# Side-chain changes in a minibinder against a YceI-like protein

The target is a lipid/polyisoprenoid-binding YceI-like domain-containing protein from a Saprospiraceae bacterium.

Target sequence: MKTLSFLLVLNVILFSMGCDDQNDLTPQKPCDVCLFDCFEDTGEHFSNDCKKNFECTYEVRENATIVHENDAQVVNGENVVFIVNLYTPGVIEIADDETTDTVVFEIDKNATSFIAEGNDFDILNVKHRIGCFCVDVEFRQVKDGCMQGEKLTNGDWRVQGHLEIVQPYVKTLDFDATFQ

Starting binder sequence: NSLDDFIDAVFEAIKEVLKKLDLDEDQREKLIEIFKKLKPEIKKNIKKLSLDQARNMFFIQAMYDLINDFITEEQSKKIVSAVKEVYEKFKKQQ

This is the structural model for those sequences.
């Protein structure tokens, strides 16, 4: 009789933990309805789904892999590699405030779809770097966000992504694009 | 050193601007935390940075706050102006 009460208390504590975070400046989703916006966002987008004044490229390379050192290099290999480049022109009247974001990740060559969130980003080797007149030019692991993708009948990929970048800058990167 | 003092002075100036902006308290605290987290990223590379590069790291974060709709364009200009004011003071000391 006494052991039942102990287990019930532990289960209630685990199930009552919310996903709410005091950092509301980053996109947050409740765990109970853990429907990440990119999984529920069925919006129709063209391959250039960028915020105003962005220039974006979305590339997929088959028979490739990423060599993860201080510089993520795409080489021949057994995976499918995805490359995002986002150019942000200067929008503040300041010299040298333009930036480039590069995101790279990879999936198994036999996959025709994927869904990734949180810890799955380590499996996909999701990395990001910023190019700017600043200090940090190294690729860093992306730890949070969600992505989903599927291979289209023409061999291209549609990928929706929501990436939470926390170093060196705090921002989100969102895309829903056709990778070619 | 003077670059370390610059970084601290800029963060304090940004905090003072954020206190005066039309933000709710939760938004204000989160923006303060964003710029507070930026300080150690800049200081980690303090021996490699110019004054201009350190300034630019604050400008770029303000630009991302604007692009991500955390602040308005007018609010971003006030943050940028505060950074510029501190930058000009330290530039004169060179």
């Amino acid at each position: 009789m006494k052991t039942l009460s102990f287990l019930l208390v532990l289960n209630v504590i685990l199930f009552s933990m919310g996903c709410d975070d005091q950092n509301d400046l980053t996109p947050q989703k409740p765990c109970d309805v853990c429907l990440f916006d990119c999984f529920e966002d069925t919006g129709e987008h063209f391959s250039n789904d960028c915020k105003k004044n962005f220039e974006c490229t979305y590339e997929v390379r088959e028979n490739a892999t990423i060599v993860h050192e201080n510089d993520a290099q795409v080489v021949n290999g057994e995976n499918v590699v995805f490359i995002v480049n986002l150019y942000t022109p200067g929008v503040i009247e300041i010299a040298d405030d333009e930036t480039t974001d590069t995101v790279v990740f990879e999936i198994d060559k036999n996959a025709t779809s994927f869904i990734a969130e949180g810890n799955d980003f380590d499996i996909l080797n999701v990395k990001h770097r910023i190019g700017c007149f600043c200090v940090d030019v190294e690729f860093r692991q992306v730890k949070d966000g969600c992505m989903q993708g599927e291979k289209l009948t023409n061999g291209d990929w549609r990928v929706q992504g929501h990436l939470e970048i926390v170093q060196p800058y705090v921002k989100t990167l969102d895309f829903d694009a056709t990778f070619q | 050193n003077s670059l370390d003092d610059f970084i601290d002075a800029v963060f304090e100036a940004i905090k003072e601007v954020l206190k005066k902006l039309d933000l709710d308290e939760d938004q204000r605290e989160k923006l303060i935390e964003i710029f507070k987290k930026l300080k150690p990223e800049i200081k980690k590379n303090i021996k490699k940075l110019s004054l201009d590069q350190a300034r630019n790291m604050f400008f770029i974060q303000a630009m991302y706050d604007l692009i991500n709709d955390f602040i308005t364009e007018e609010q971003s200009k006030k943050i940028v102006s505060a950074v510029k004011e501190v930058y000009e003071k330290f530039k004169k000391q060179q």

All structures and binding outcomes described here are computed predictions, not measurements.

## 1. Y64F

Y64, on the binder's third helix, hydrogen-bonds to target T99 and K171 and rests against them and against I130 and Y169. Changing it to phenylalanine keeps the ring and removes the hydroxyl.

The variant scores far below the starting design, which remains the running best. The model cannot place it on the target with confidence, suggesting that in this sequence the hydroxyl's hydrogen bonds help locate the helix.

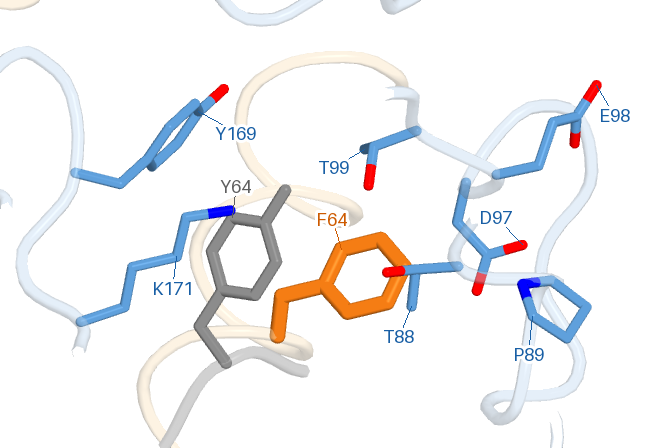
Y64F overlaid on the earlier pose near target T99, Y169 and K171, with the old side chain gray, the new one orange and target residues blue. Throughout, dashed lines are the polar contacts of just the one model drawn; some don't hold up in repeat predictions, and the text doesn't count them.

## 2. N56T and K84R

Binder N56, in helix 3, hydrogen-bonds to the backbone of target F133. K84, in helix 4, only grazes target E93 and I94.

Together the changes are predicted to be severely damaging, and neither is kept. No reliable pose emerges. Threonine is shorter than asparagine and branches close to the backbone, so it may fail to reach F133, though a contribution from K84R cannot be excluded.

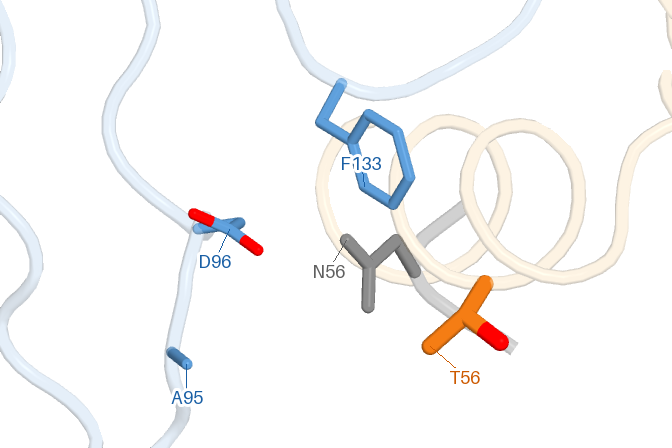
N56T overlaid on the earlier pose beside target A95, D96 and F133.

## 3. L49V, Y64F and I67Q

Binder L49 lies in the loop before helix 3, against target V135. Y64 bonds to target T99 and K171, while I67, a turn further along the helix, brushes target K51, F54 and T88.

This variant scores above the starting design and becomes the running best, carrying all three changes forward. V49 still meets V135, and Q67 lightly touches T88. F64 lies against I130, Y169 and K171 without the former hydrogen bonds.

Since Y64F alone fares so poorly, one or both companion changes apparently make the hydroxyl dispensable, although the contacts do not show how. A substitution's effect can depend strongly on the surrounding sequence.

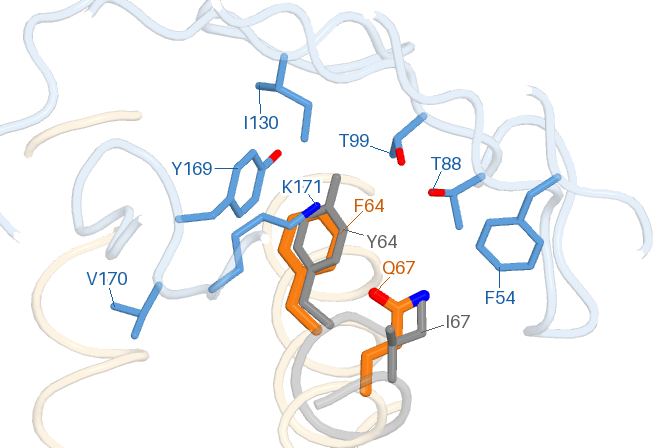
Y64F and I67Q with target F54, T88, T99, I130, Y169 and K171.

## 4. I34F

I34, in the binder's second helix, sits against target V170. The change replaces a branched aliphatic group with a larger aromatic ring.

It is predicted to be tolerated, with no clear gain, so I34 stays. F34 covers the same valine, and binder N45 picks up a contact with target V135. Either hydrophobic side chain seems sufficient for V170.

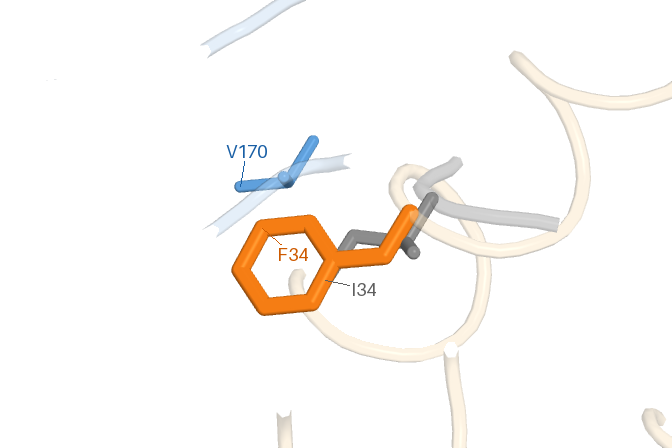
I34F next to target V170.

## 5. L38M

One turn along helix 2, binder L38 leans on target Y169. Methionine offers similar bulk in a more flexible chain.

The variant scores about level with the running best and is not adopted. M38 keeps the Y169 contact, while binder M57 trades target C134 for P168. The tyrosine ring probably accepts either medium-sized nonpolar partner.

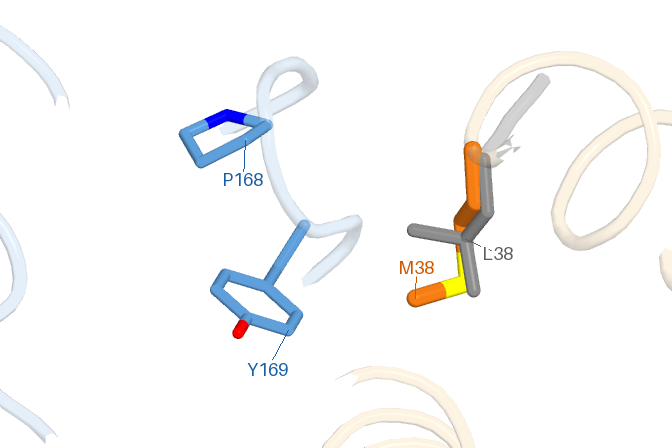
L38M beside target P168 and Y169.

## 6. Q27E and N68P

Binder Q27, in helix 2, has no lasting contact with the target. N68, in helix 3, hydrogen-bonds to the backbone of target V170 and T172, and also to the T172 side chain.

The pair scores below the running best and is dropped. Neither new residue holds a steady contact, and binder F64 moves off target I130 toward T88 and V91. Proline is the likelier cause, since its side chain cannot form hydrogen bonds and it tends to disrupt helices, but it is not tested alone.

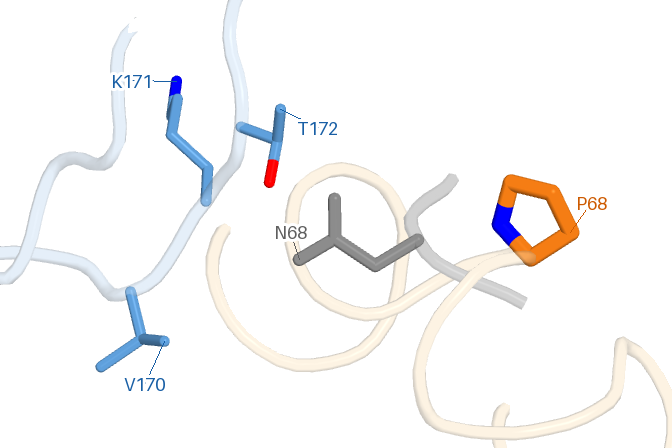
N68P beside target V170, K171 and T172.

## 7. M63F

In the running best, M63 of binder helix 3 only skims target V91, D97 and T99.

Phenylalanine is predicted to be tolerated, leaving the ranking essentially unchanged, and M63 is retained. The ring settles against V91, I94 and D97, and binder E41 no longer lies close to the like-charged target D136. Both look helpful, yet bring no net benefit. Perhaps covering the charged D97 with a nonpolar ring offsets the extra packing.

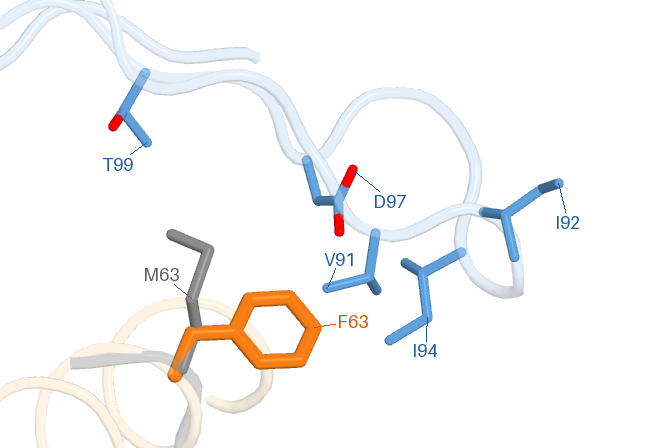
M63F among target V91, I92, I94, D97 and T99.

## 8. M57R and Q67R

Both changes put arginine on binder helix 3. M57 nestles among target C134, V135 and Y169, whereas Q67 makes only glancing contact with target T88.

The variant falls far below the running best and is discarded. R57 retains V135 and Y169 but loses C134, and R67 reaches target F54. Helix 2 also loosens: binder I34 and L38 leave target V170 and Y169, and binder E41 loses its salt bridge to target R140. A charged group in the largely nonpolar site around position 57 could explain this, although the two arginines cannot be judged separately.

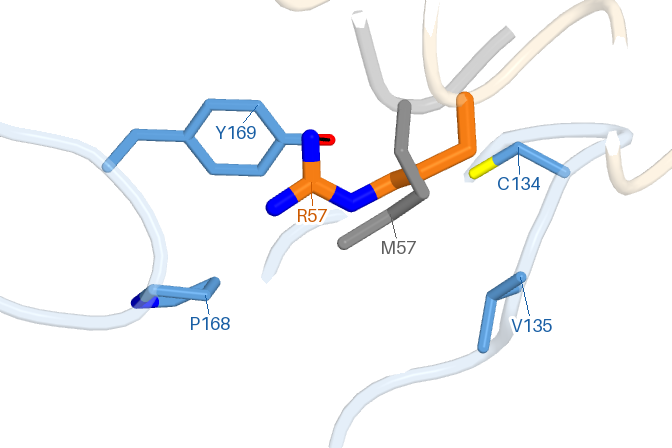
M57R with target C134, V135, P168 and Y169.

## 9. E41K and V49I

E41, in binder helix 2, forms a salt bridge with target R140, hydrogen-bonds to Q167 and touches P168, despite lying near the acidic D136. Binder V49 contacts target V135 from its loop.

This combination is predicted to be strongly damaging and is not carried forward. K41 bonds to the backbone of target V166 and P168 instead. I49 still meets V135, but binder D52 leaves target F133, and binder Q53 loses its bond to the C134 backbone. Charge reversal is the more probable culprit, suggesting that pairing with R140 matters more than avoiding D136.

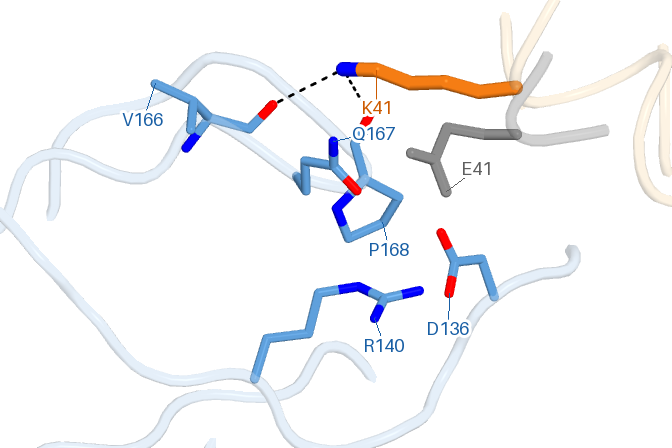
E41K near target D136, R140, V166, Q167 and P168.

## 10. Q61I

Q61, in binder helix 3, lies along target Y169 and hydrogen-bonds to the backbone of target V170.

With isoleucine here the design scores below the running best, so Q61 stays. I61 keeps the Y169 contact but cannot make the hydrogen bond, and the binder shifts. Binder L38 takes over target V170 from I34, and the salt bridge from binder E41 to target R140 breaks. The glutamine amide likely fixes the helix's position in a way that packing alone cannot.

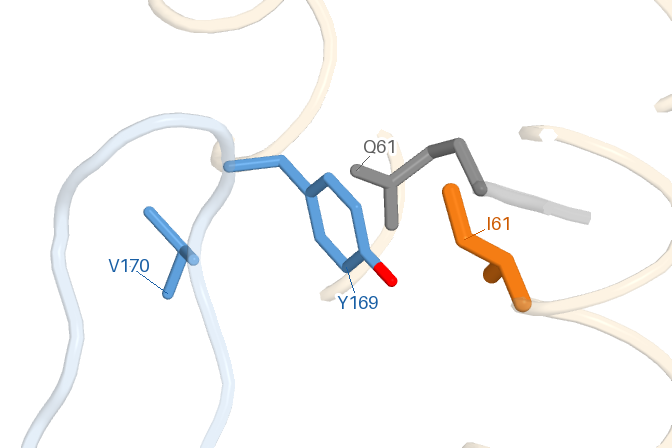
Q61I beside target Y169 and V170.

## 11. N56M and M57W

These positions are neighbors in binder helix 3. N56 touches target F133 and bonds to its backbone, while M57 contacts target C134, V135 and Y169.

The double change is predicted to be highly damaging, and the running best stands. The variant has no dependable docking position. Methionine gives up the amide that bonds to F133, and tryptophan may be too bulky for the adjacent site. Either could be responsible.

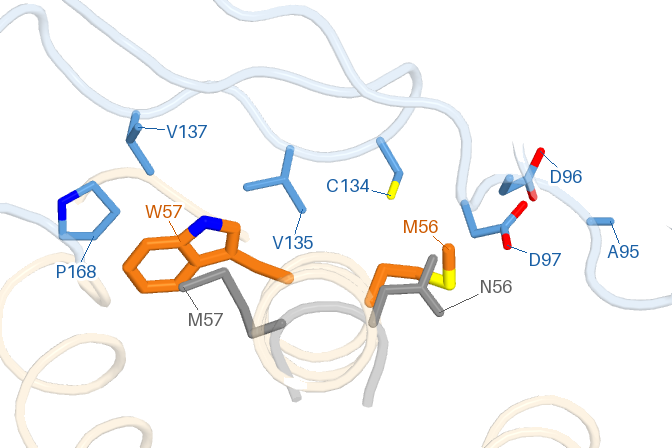
N56M and M57W with target D96, D97, C134, V135 and P168.

## 12. E41G, Q61Y and M63H

Binder E41 pairs with target R140 and bonds to Q167. Q61 bonds to the backbone of target V170, and M63 lightly contacts target V91, D97 and T99.

The variant scores far below the running best, and none of its changes survives. G41 merely grazes target D136, Y61 contacts and bonds to the backbone of P168 and Y169, and H63 rests on V91. The pose moves, pulling binder L38 off Y169 and I34 off V170. Losing the polar anchors at both 41 and 61 plausibly outweighs the new contacts, and glycine may also weaken helix 2.

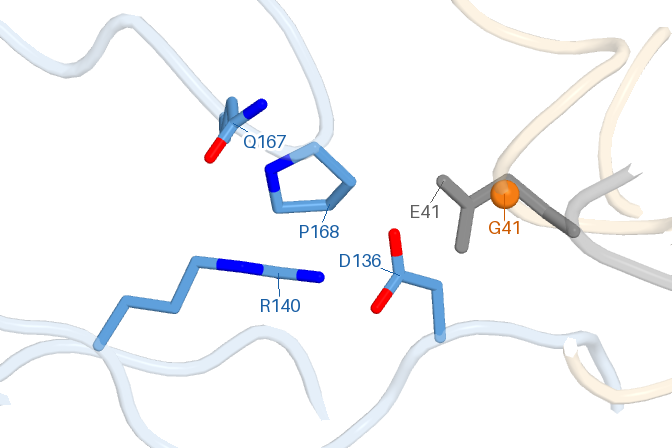
E41G near target D136, R140, Q167 and P168.

## 13. M57I and F59I

On binder helix 3, M57 meets target C134, V135 and Y169, and F59 lies against target I94.

The two isoleucines are predicted to be damaging and are left behind. Both keep their predecessors' partners, and the only contact lost is between binder N56 and target F133, so the contacts explain little. Isoleucine's branched shape may fit less snugly at one or both sites.

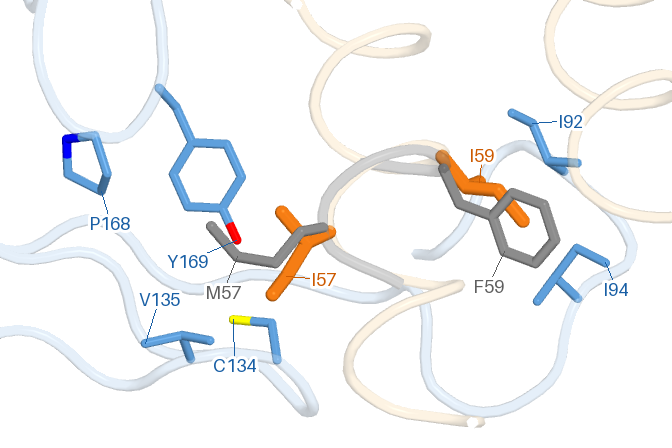
M57I and F59I with target I92, I94, C134, V135 and Y169.

## 14. Q53L, I60L and N68S

These changes span binder helix 3. Q53 touches target F133 and C134 and bonds to the C134 backbone. I60 sits among target T99, C132 and Y169, and N68 bonds to target V170 and T172.

The result scores far below the running best and is set aside. Its placement on the target is uncertain. Leucine at 53 cannot replace the amide's hydrogen bond, leucine at 60 reshapes a central contact, and serine at 68 has a shorter reach. Their individual costs are unknown.

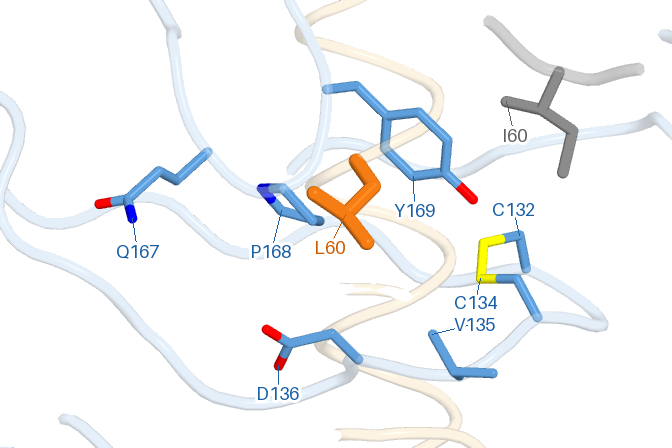
I60L overlaid on the earlier pose near target C132, C134, V135 and Y169.

## 15. L38N, I60V and F64M

Binder L38, I60 and F64 all touch target Y169. I60 also contacts target T99 and C132, and F64 contacts target I130 and K171.

Changing all three is predicted to be very damaging, so the original residues remain. No trustworthy complex is obtained. A polar group at 38, a smaller one at 60 and the loss of the ring at 64 probably leave too little hydrophobic surface around Y169.

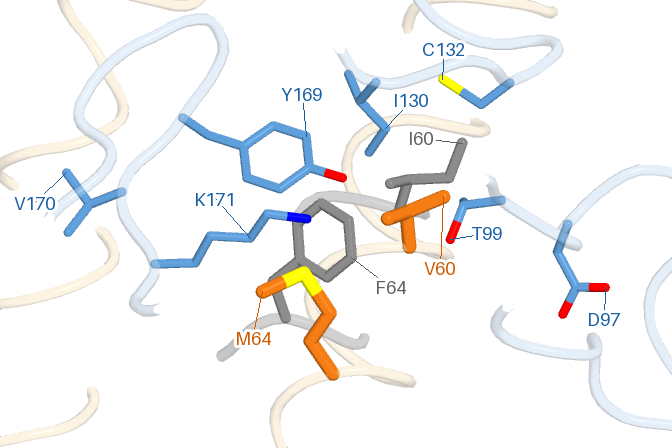
I60V and F64M with target T99, I130, C132, Y169 and K171.

## 16. Q67L

Binder Q67, toward the end of helix 3, has only slight contact with target T88.

The leucine variant scores above the running best and replaces it. L67 itself still only brushes T88, but nearby binder F64 gains a contact with target T99. The benefit may therefore be indirect: leucine favors helices and could help seat the F64 ring.

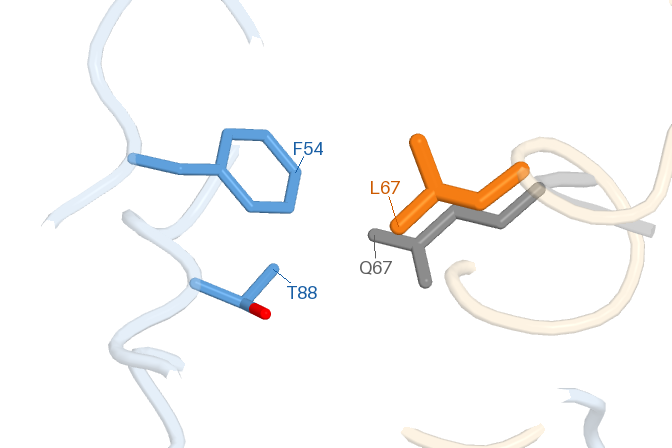
Q67L near target F54 and T88.

## 17. N68D and S76M

In the running best, N68 of binder helix 3 hydrogen-bonds to target T172. S76, in helix 4, makes no persistent target contact.

The pair is predicted to be advantageous, and both changes enter the running best. D68 bonds to the backbone as well as the side chain of T172, and M76 reaches target I92. A carboxylate is a good acceptor for backbone NH and hydroxyl groups, while methionine adds nonpolar reach that serine lacks. Either or both may account for the gain.

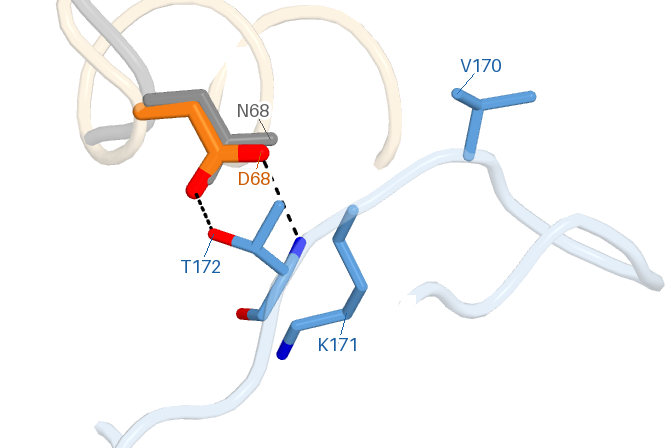
N68D beside target V170, K171 and T172.

## 18. K44F and D52S

K44, in binder helix 2, lies close to target R140, which is also positively charged. D52, early in helix 3, rests against target F133.

This variant scores far below the running best and is not kept. The model finds no convincing pose, so the cause is unclear. Any relief of charge repulsion may be outweighed by placing a nonpolar ring among charged residues, or by weakening the F133 contact.

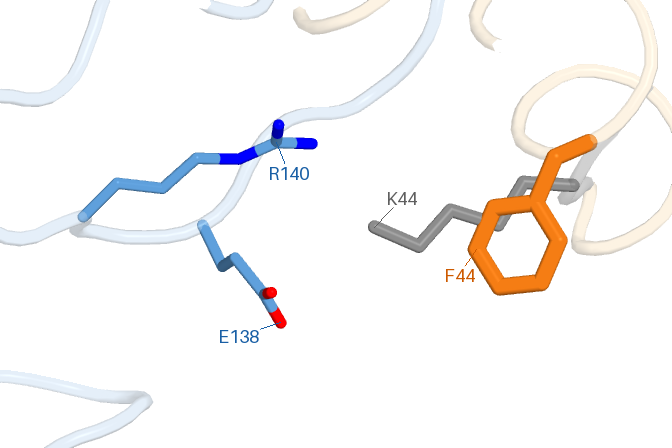
K44F overlaid on the earlier pose near target E138 and R140.

## The final design and what the target wants

The best design is variant 17, which differs from the start by L49V, Y64F, I67L, N68D and S76M. It scores far above the starting design, and its interface is predicted with confidence.

Final binder sequence: NSLDDFIDAVFEAIKEVLKKLDLDEDQREKLIEIFKKLKPEIKKNIKKVSLDQARNMFFIQAMFDLLDDFITEEQMKKIVSAVKEVYEKFKKQQ

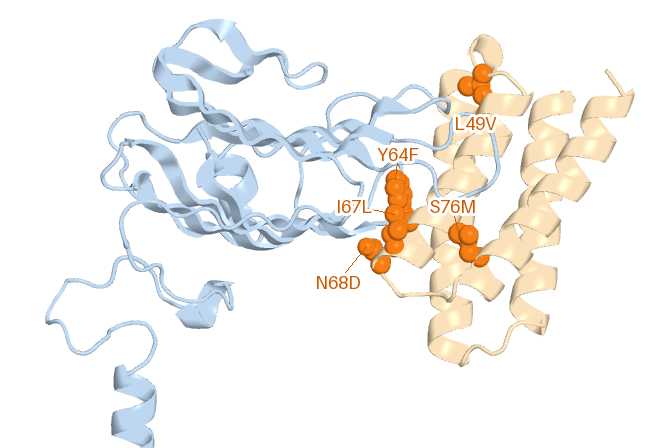
The final complex, with the target pale blue, the binder pale orange and side chains that differ from the start shown as orange spheres.

The predictions favor a hydrophobic center around target Y169, supplied by binder L38, M57, I60 and F64. Methionine serves equally well at 38, as does phenylalanine at 34 against target V170. F64 depends on context, faring well only in designs that also carry changes at 49 and 67. Further out, the favored design covers target V135 with binder I42, V49 and M57, and the target's V91, I92 and I94 loop with binder F59, M63, M76 and V80. Leucine is preferred to glutamine at 67.

Around this packing, the predictions favor polar side chains that hold the target's backbone: binder Q53 to C134, N56 to D96 and F133, Q61 to V170, and D68 to T172. They also favor an acid at binder position 41, facing target R140.

The clearest change to avoid is trading the amide at 61 for a purely nonpolar group. Evidence from combined changes also argues against removing the acid at 41, replacing the amides at 53 and 56, putting charge or great bulk at 57, thinning the packing around target Y169, introducing proline at 68, and pairing K44F with D52S. Larger rings at 34 and 63 bring no predicted gain in binding, so added bulk alone is a poor guide on this surface.